The target was the Zn(II)-responsive regulator: MKIRDIDMSLKIGELAKKVSCSVLTIRYYEKEGLIPSPERTQGNYRLYNEDYIDRLKFILNCRTLNMNLSEIKQLLSYKDTPNQNCSSINHLVDSHIKIIKENINSQQKLIQQLLDIRRTCDGLCTVDKCGVLKEIGDYETKLAIT

The starting binder was: GEVKKFIEWFLANPGMEKRVRQSMEEFLREKGDEEMLEEAKKIFKGLEEAEKNDDEDPDKSIELLYAAARLYLRIKRKYLQ

Folding the sequences together gives this model.
Amino acid sequence: MKIRDIDMSLKIGELAKKVSCSVLTIRYYEKEGLIPSPERTQGNYRLYNEDYIDRLKFILNCRTLNMNLSEIKQLLSYKDTPNQNCSSINHLVDSHIKIIKENINSQQKLIQQLLDIRRTCDGLCTVDKCGVLKEIGDYETKLAIT
Amino acid sequence: GEVKKFIEWFLANPGMEKRVRQSMEEFLREKGDEEMLEEAKKIFKGLEEAEKNDDEDPDKSIELLYAAARLYLRIKRKYLQ
Repeated sequence: MKIRDIDMSLKIGELAKKVSCSVLTIRYYEKEGLIPSPERTQGNYRLYNEDYIDRLKFILNCRTLNMNLSEIKQLLSYKDTPNQNCSSINHLVDSHIKIIKENINSQQKLIQQLLDIRRTCDGLCTVDKCGVLKEIGDYETKLAIT
Repeated sequence: GEVKKFIEWFLANPGMEKRVRQSMEEFLREKGDEEMLEEAKKIFKGLEEAEKNDDEDPDKSIELLYAAARLYLRIKRKYLQ
């Protein structure tokens, strides 16, 4: 524990505001073992220091990289065993990069498909003869449930 | 599985919780499912209260989170599949 950390004890609500997440998120990560349970005061409050801020920010940054909690838990376990070889961490990151690259390629193909569809209509035809509507009708659409 | 996927999605950002609550209540109201609508209202009100009461019972907020996930899956099973 660094000497600076002793002076920055936070209650859970203050921690949530500091890292821009909900109290419920912090409690869920604690329950799932991503962060350790903090000590309680005599007033029955949990106190969080800078180590908790740093760990929580790390977890949230991993979430912005589309990592699920199982992957983040693995990454945290490697971080907690510093003498370990980095090959497992590199493998995890490499697999994530591959997924992101595949998504980029798919989005680029979608852009090209939309451009090709757009070329089928000059805006002077009636709706029943519109090439754009016909080409769109031939594509599957995924629901955006995120 | 599915419960944890919902929870991770539900907790993805601070605004998601409110949007999910509004969407579920509106959907259930449109379907006329008063029993599930009242269940949803009770769960989300409880989550709101647990967050305000800080540290009294961290297991309570987690129990309600799982209840929300299971309710979502029941709605999906009954109306969307």

All structures and effects on binding described here were computed, not measured.

The Asn53Asp variant of the binder was predicted to grip the target more tightly than the starting design. Asn53, in a loop, had no stable contact, whereas Asp53 hydrogen-bonded through its backbone to target Arg27. Nearby, binder Glu51 gained packing against target Ser22 and a hydrogen bond to the target Leu24 backbone, and binder Asp54 reached target Lys11. The mutation may have settled the loop against the target. This variant became the working design.

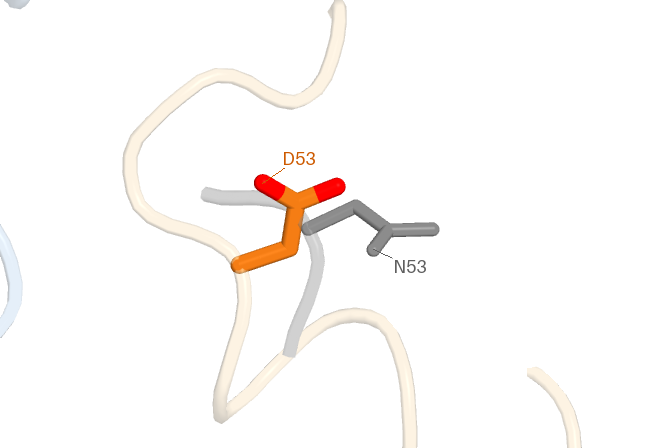
Asn53Asp, with the old side chain in gray and the new in orange; target residues, blue in close-ups, are too distant to appear here. These views use one predicted model apiece and draw its polar contacts as dashes; the text follows the consensus of the predictions, so the two can differ.

With Pro14Lys, in helix 2, the modelled interface was about as favorable as that of the working design. Proline had only grazed target Ser20, and lysine found no lasting partner. A salt bridge between binder Glu56 and target Arg27 disappeared at no evident cost. Pro14 was retained.

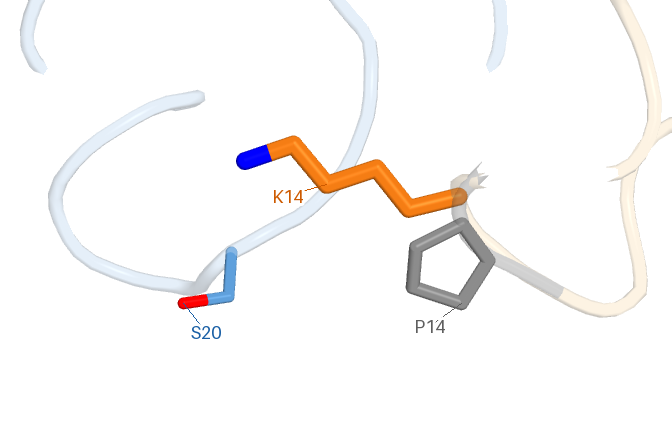
Pro14Lys beside target Ser20.

Predicted binding deteriorated sharply after Leu11Trp+Ala50Ile+Asp54Ser. In helix 1, Leu11 had rested against target Leu24, Thr25 and Tyr28. The Ala50 backbone had bonded to target Arg27, and Asp54 to the backbone of target Gly13. The variant could not be placed reliably on the target, so its contacts were unknown. Crowding by tryptophan and loss of the aspartate were plausible but inseparable causes, and all three mutations were discarded.

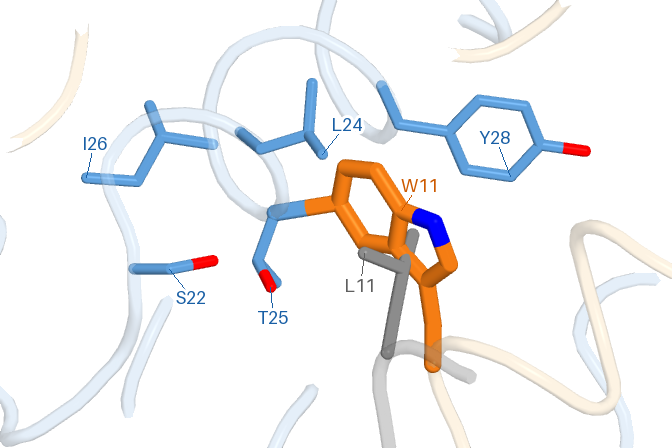
Leu11Trp with target Ser22, Leu24, Thr25, Ile26 and Tyr28.

Once Glu56Val was introduced, the computed interaction persisted essentially unaltered. This loop position gave up its salt bridge to target Arg27 for a marginal contact, suggesting that the ion pair contributed little, as is common where water competes for the charges. The mutation was not kept.

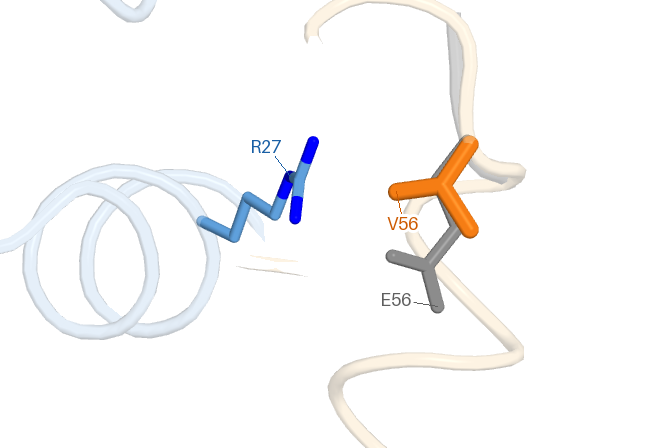
Glu56Val beside target Arg27.

After Asp54Tyr, the binder showed a loss in predicted affinity relative to the working design. Aspartate had packed against target Lys11, Ile12 and Tyr45 and hydrogen-bonded to the target Gly13 backbone. Tyrosine lost that bond and lay against target Ile12, Val23 and Arg27. Binder Pro58 and Asp59 gained interactions with target Arg27, but Leu47, Ala50 and Glu51 in helix 3 each lost a contact. A short carboxylate, well suited to accepting a bond from a backbone amide, probably fitted this site better than a bulky ring. Asp54 stayed.

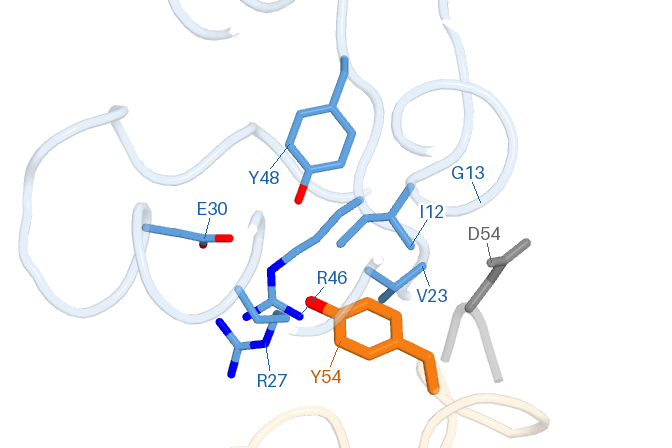
Asp54Tyr among target residues including Ile12, Gly13, Val23 and Arg27.

Applied to the working design, Leu11Phe+Ala50Asn+Ser61Asp was predicted to disfavor binding. Phe11 kept the target partners of leucine, Asn50 kept the backbone bond to target Arg27, and Asp61 in helix 4 added a salt bridge to that arginine. Other contacts also formed, but binder Ile62 and Leu65 lost their packing against target Arg27 and Leu24, respectively. The contacts did not clearly explain the decline, and the variant was dropped.

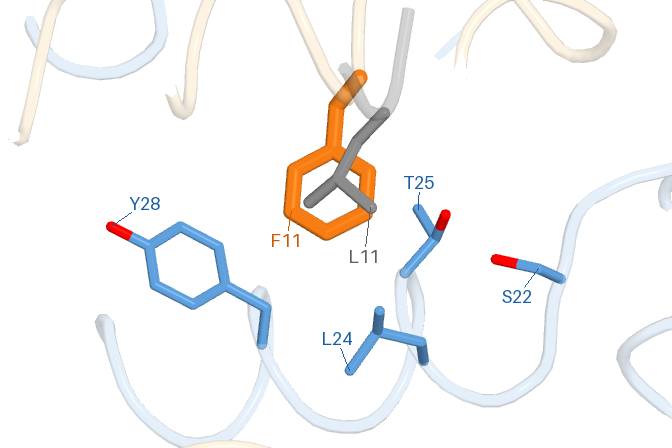
Leu11Phe with target Ser22, Leu24, Thr25 and Tyr28.

The modelled grip of the Phe10Lys variant loosened greatly. Phe10, in helix 1, had only brushed target Leu24, and lysine made no persistent contact. Binder Ser61 gained a hydrogen bond to target Arg27 and binder Glu56 lost its apparently dispensable salt bridge, neither of which accounted for so large an effect. Phenylalanine may instead have supported the binder's hydrophobic core, where a charge would be costly. Phe10 was retained.

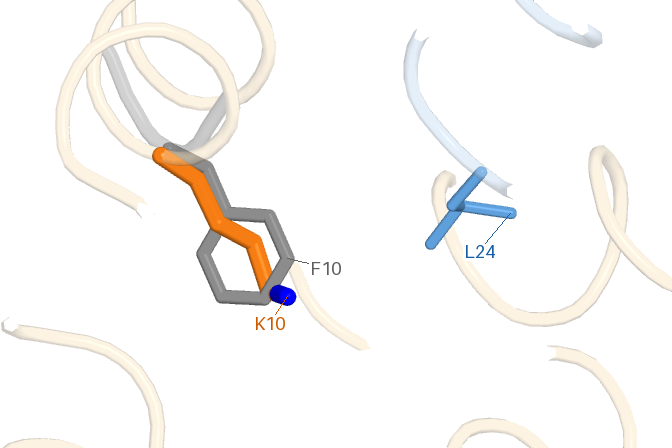
Phe10Lys beside target Leu24.

With Ala12Leu, the computed interface was better than that of the working design. Alanine in helix 1 had scarcely reached target Arg63, whereas leucine packed against it, plausibly along the nonpolar stretch of the arginine side chain. Binder Pro14 now met target Cys21, and binder Glu17 and Ser61 hydrogen-bonded to target Ser22 and Arg27, respectively. These gains apparently outweighed the loss of salt bridges from binder Glu8 to target Arg63 and from binder Asp59 to target Lys31. Ala12Leu joined Asn53Asp in the working design.

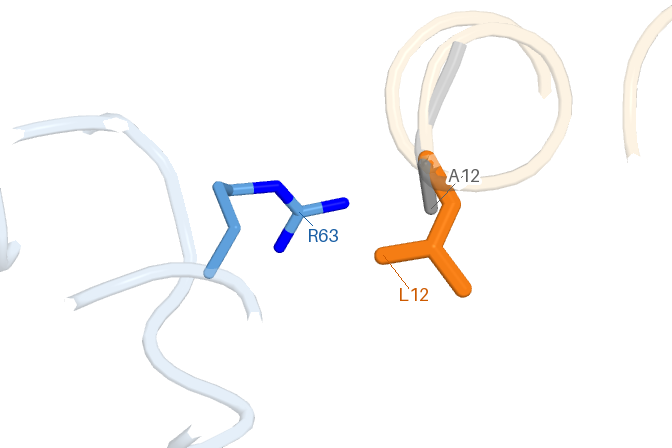
Ala12Leu beside target Arg63.

Predicted binding remained comparable after Glu56Ala. In this background the glutamate made only glancing contact with target Arg27, as did alanine, again suggesting that the charge was unnecessary. Binder Pro58 lost its packing against target Arg46 without evident penalty. The working design was unchanged.

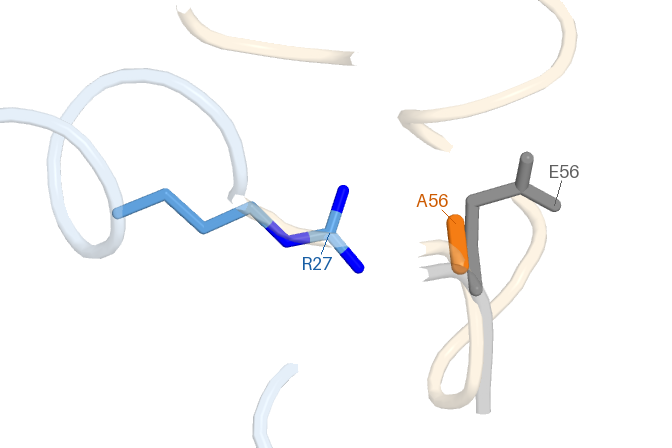
Glu56Ala beside target Arg27.

Once Leu11Ile was introduced, the modelled interaction weakened. Leucine had spanned target Leu24, Thr25 and Tyr28, but isoleucine held only Thr25. Although binder Leu12 gained contacts, binder Glu8 lost its hydrogen bonds to target Arg63 and Leu69. Because the two side chains are hydrophobic isomers, shape was the likely cause: branching next to the backbone may have altered how helix 1 sat on the target. Leu11 stayed.

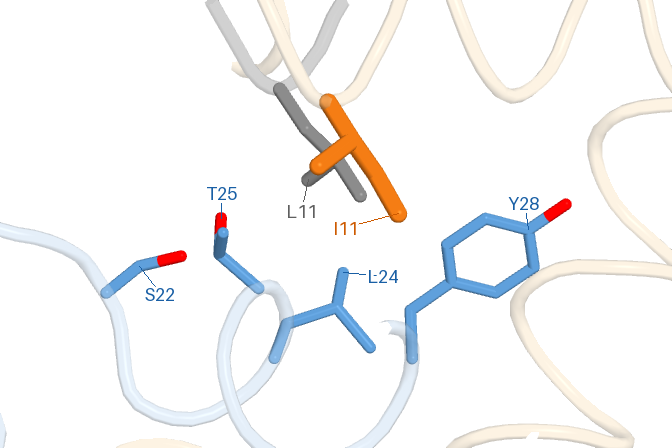
Leu11Ile with target Ser22, Leu24, Thr25 and Tyr28.

After Leu11Phe+Leu12Ile+Leu80Trp, expected affinity fell below that of the working design. Phe11 again preserved the contacts of leucine, but Ile12 only skimmed target Arg63 and Asn66. Near the binder's C terminus, Trp80 lost the packing that leucine had made against target Leu143. Reduced packing may have caused the decline, although no single mutation could be blamed. None was carried forward.

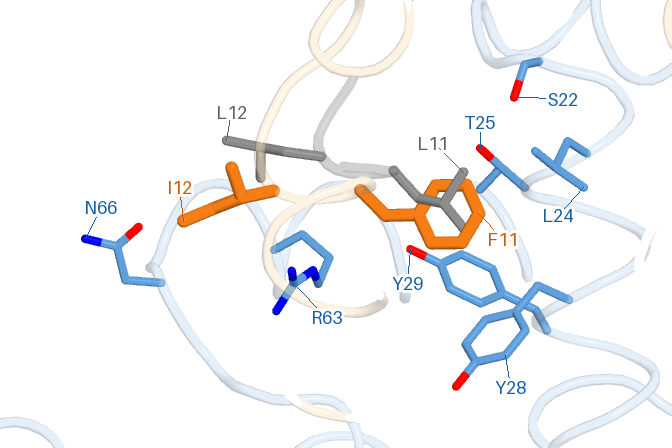
Leu11Phe+Leu12Ile among target residues including Leu24, Thr25, Tyr28, Arg63 and Asn66.

Applied to the working design, Tyr72His was computed to be neutral for binding. Tyrosine in helix 4 had no regular target partner at this stage, and histidine came only into light contact with target Thr146. The hydrogen bond from binder Ser61 to target Arg27 was lost, which suggested it was not essential. Tyr72 was retained.

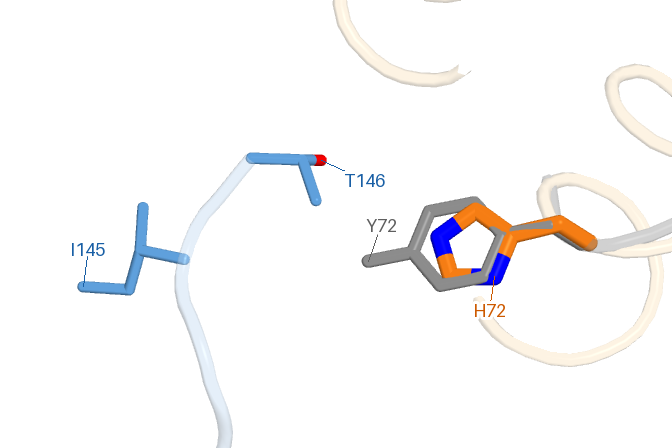
Tyr72His with target Ile145 and Thr146.

The predicted grip of the Glu8Asp+Glu51Leu+Asp54Asn variant loosened markedly. The shorter Asp8 formed a salt bridge with target Arg63 but no longer reached target Leu69. Leu51 packed against target Val23 and Leu24 but could not replace the hydrogen bonds from glutamate to their backbones. Asn54 lost the hold on target Lys11, Ile12 and Gly13. Each mutation thus removed hydrogen bonding to the target backbone, a likely joint cause of the decline. The variant was discarded.

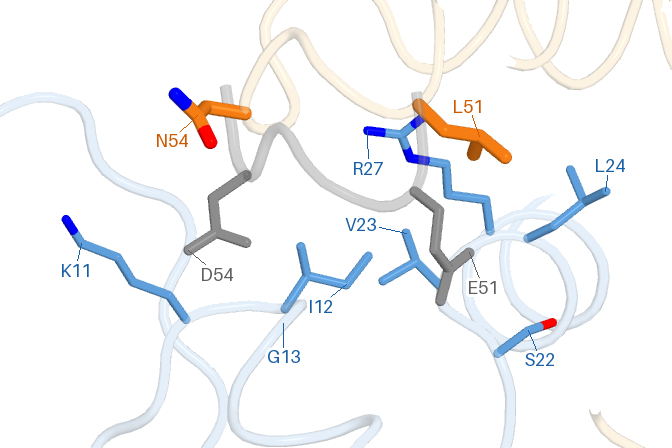
Glu51Leu+Asp54Asn among target residues including Lys11, Ile12, Gly13, Val23 and Leu24.

With Gly46Ala+Glu51Asp+Glu56Ala, the modelled interface surpassed that of the working design. Asp51 preserved the hydrogen bonds to the backbones of target Val23 and Leu24, while its packing moved from target Ser22 and Val23 to Leu24. Ala46, like glycine, had no stable target contact but may have stabilized helix 3, and Ala56 remained at the fringe of target Arg27. Some helix 4 packing was lost, so the contacts alone did not explain the gain. Glu56Ala had been neutral by itself, which pointed toward the other two mutations without distinguishing them. All three entered the working design.

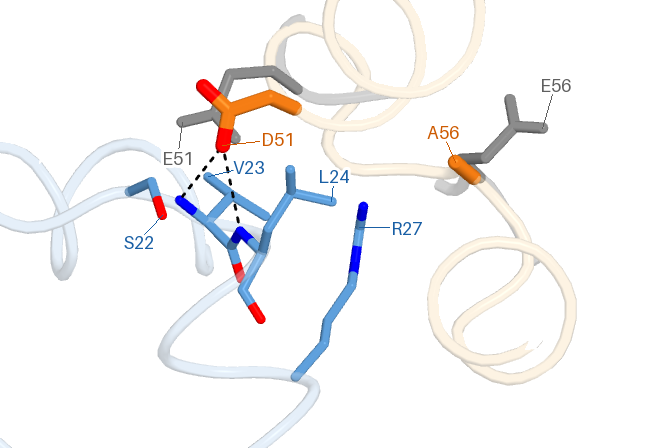
Glu51Asp+Glu56Ala with target Ser22, Val23, Leu24 and Arg27.

Computed binding remained comparable after Ser23Asn in binder helix 2. Neither small polar side chain engaged the target consistently, and no contacts changed elsewhere. The mutation was not adopted.

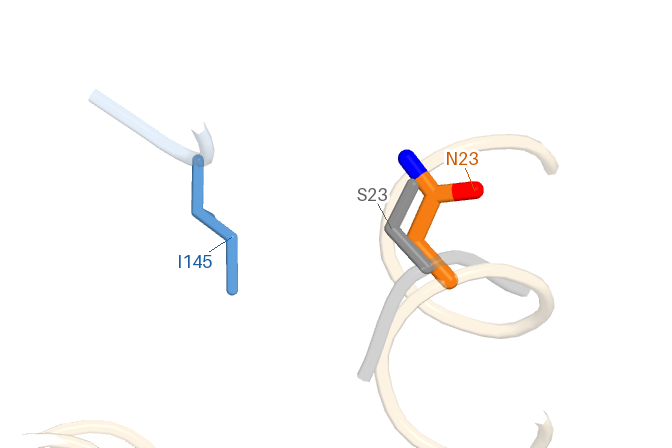
Ser23Asn with target Ile145.

Once Asp51Phe+Asp54His+Asp55Val was introduced, the predicted interaction weakened greatly. Phe51 lay against target Ser22 and Leu24 without the backbone hydrogen bonds, His54 lost target Ile12 and Gly13, and Val55 lost faint contacts with target Arg27 and Tyr45. The binder shifted, separating its Leu11, Pro14 and Glu17 from target Thr25, Cys21 and Ser22, respectively. The result was consistent with the carboxylates at positions 51 and 54 anchoring the binder, although the mutations were not tested separately. The variant was rejected.

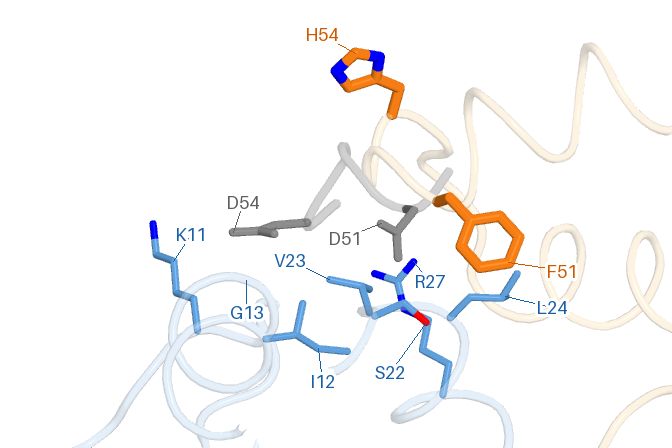
Asp51Phe+Asp54His among target residues including Ile12, Gly13, Ser22, Val23 and Leu24.

The best design overall carried Ala12Leu+Gly46Ala+Glu51Asp+Asn53Asp+Glu56Ala. Its interface was modelled with confidence, and its predicted binding was far better than that of the starting binder. Its sequence was: GEVKKFIEWFLLNPGMEKRVRQSMEEFLREKGDEEMLEEAKKIFKALEEADKDDDADPDKSIELLYAAARLYLRIKRKYLQ

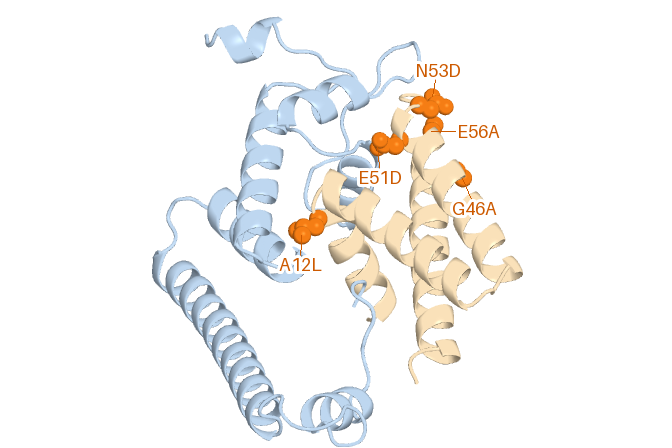
The final complex, with the target in pale blue, the binder in pale orange and side chains that differ from the start as orange spheres.

The predictions favored a binder that combined closely fitted hydrophobic packing with acidic side chains bonded to the target backbone. Binder Ile7, Leu11, Leu47, Ile62 and Leu65 covered the patch around target Leu24 and Tyr28. Leucine was preferred at position 11, and also at position 12, where it reached target Arg63. The favored acidic anchors were Glu8 for target Leu69, aspartate or glutamate at position 51 for target Val23 and Leu24, and Asp54 for target Gly13. Target Arg27 was held by the backbones of binder Ala50 and Asp53 and by Ser61, with aspartate preferred to asparagine at position 53 and no need for a salt bridge from position 56. Binder positions 14, 23, 56 and 72 tolerated the substitutions tried. The predictions argued against isoleucine at position 11, lysine in place of Phe10 and tyrosine in place of Asp54. On the less direct evidence of combined mutations, they also argued against aromatic residues at position 11 and hydrophobic residues at position 51.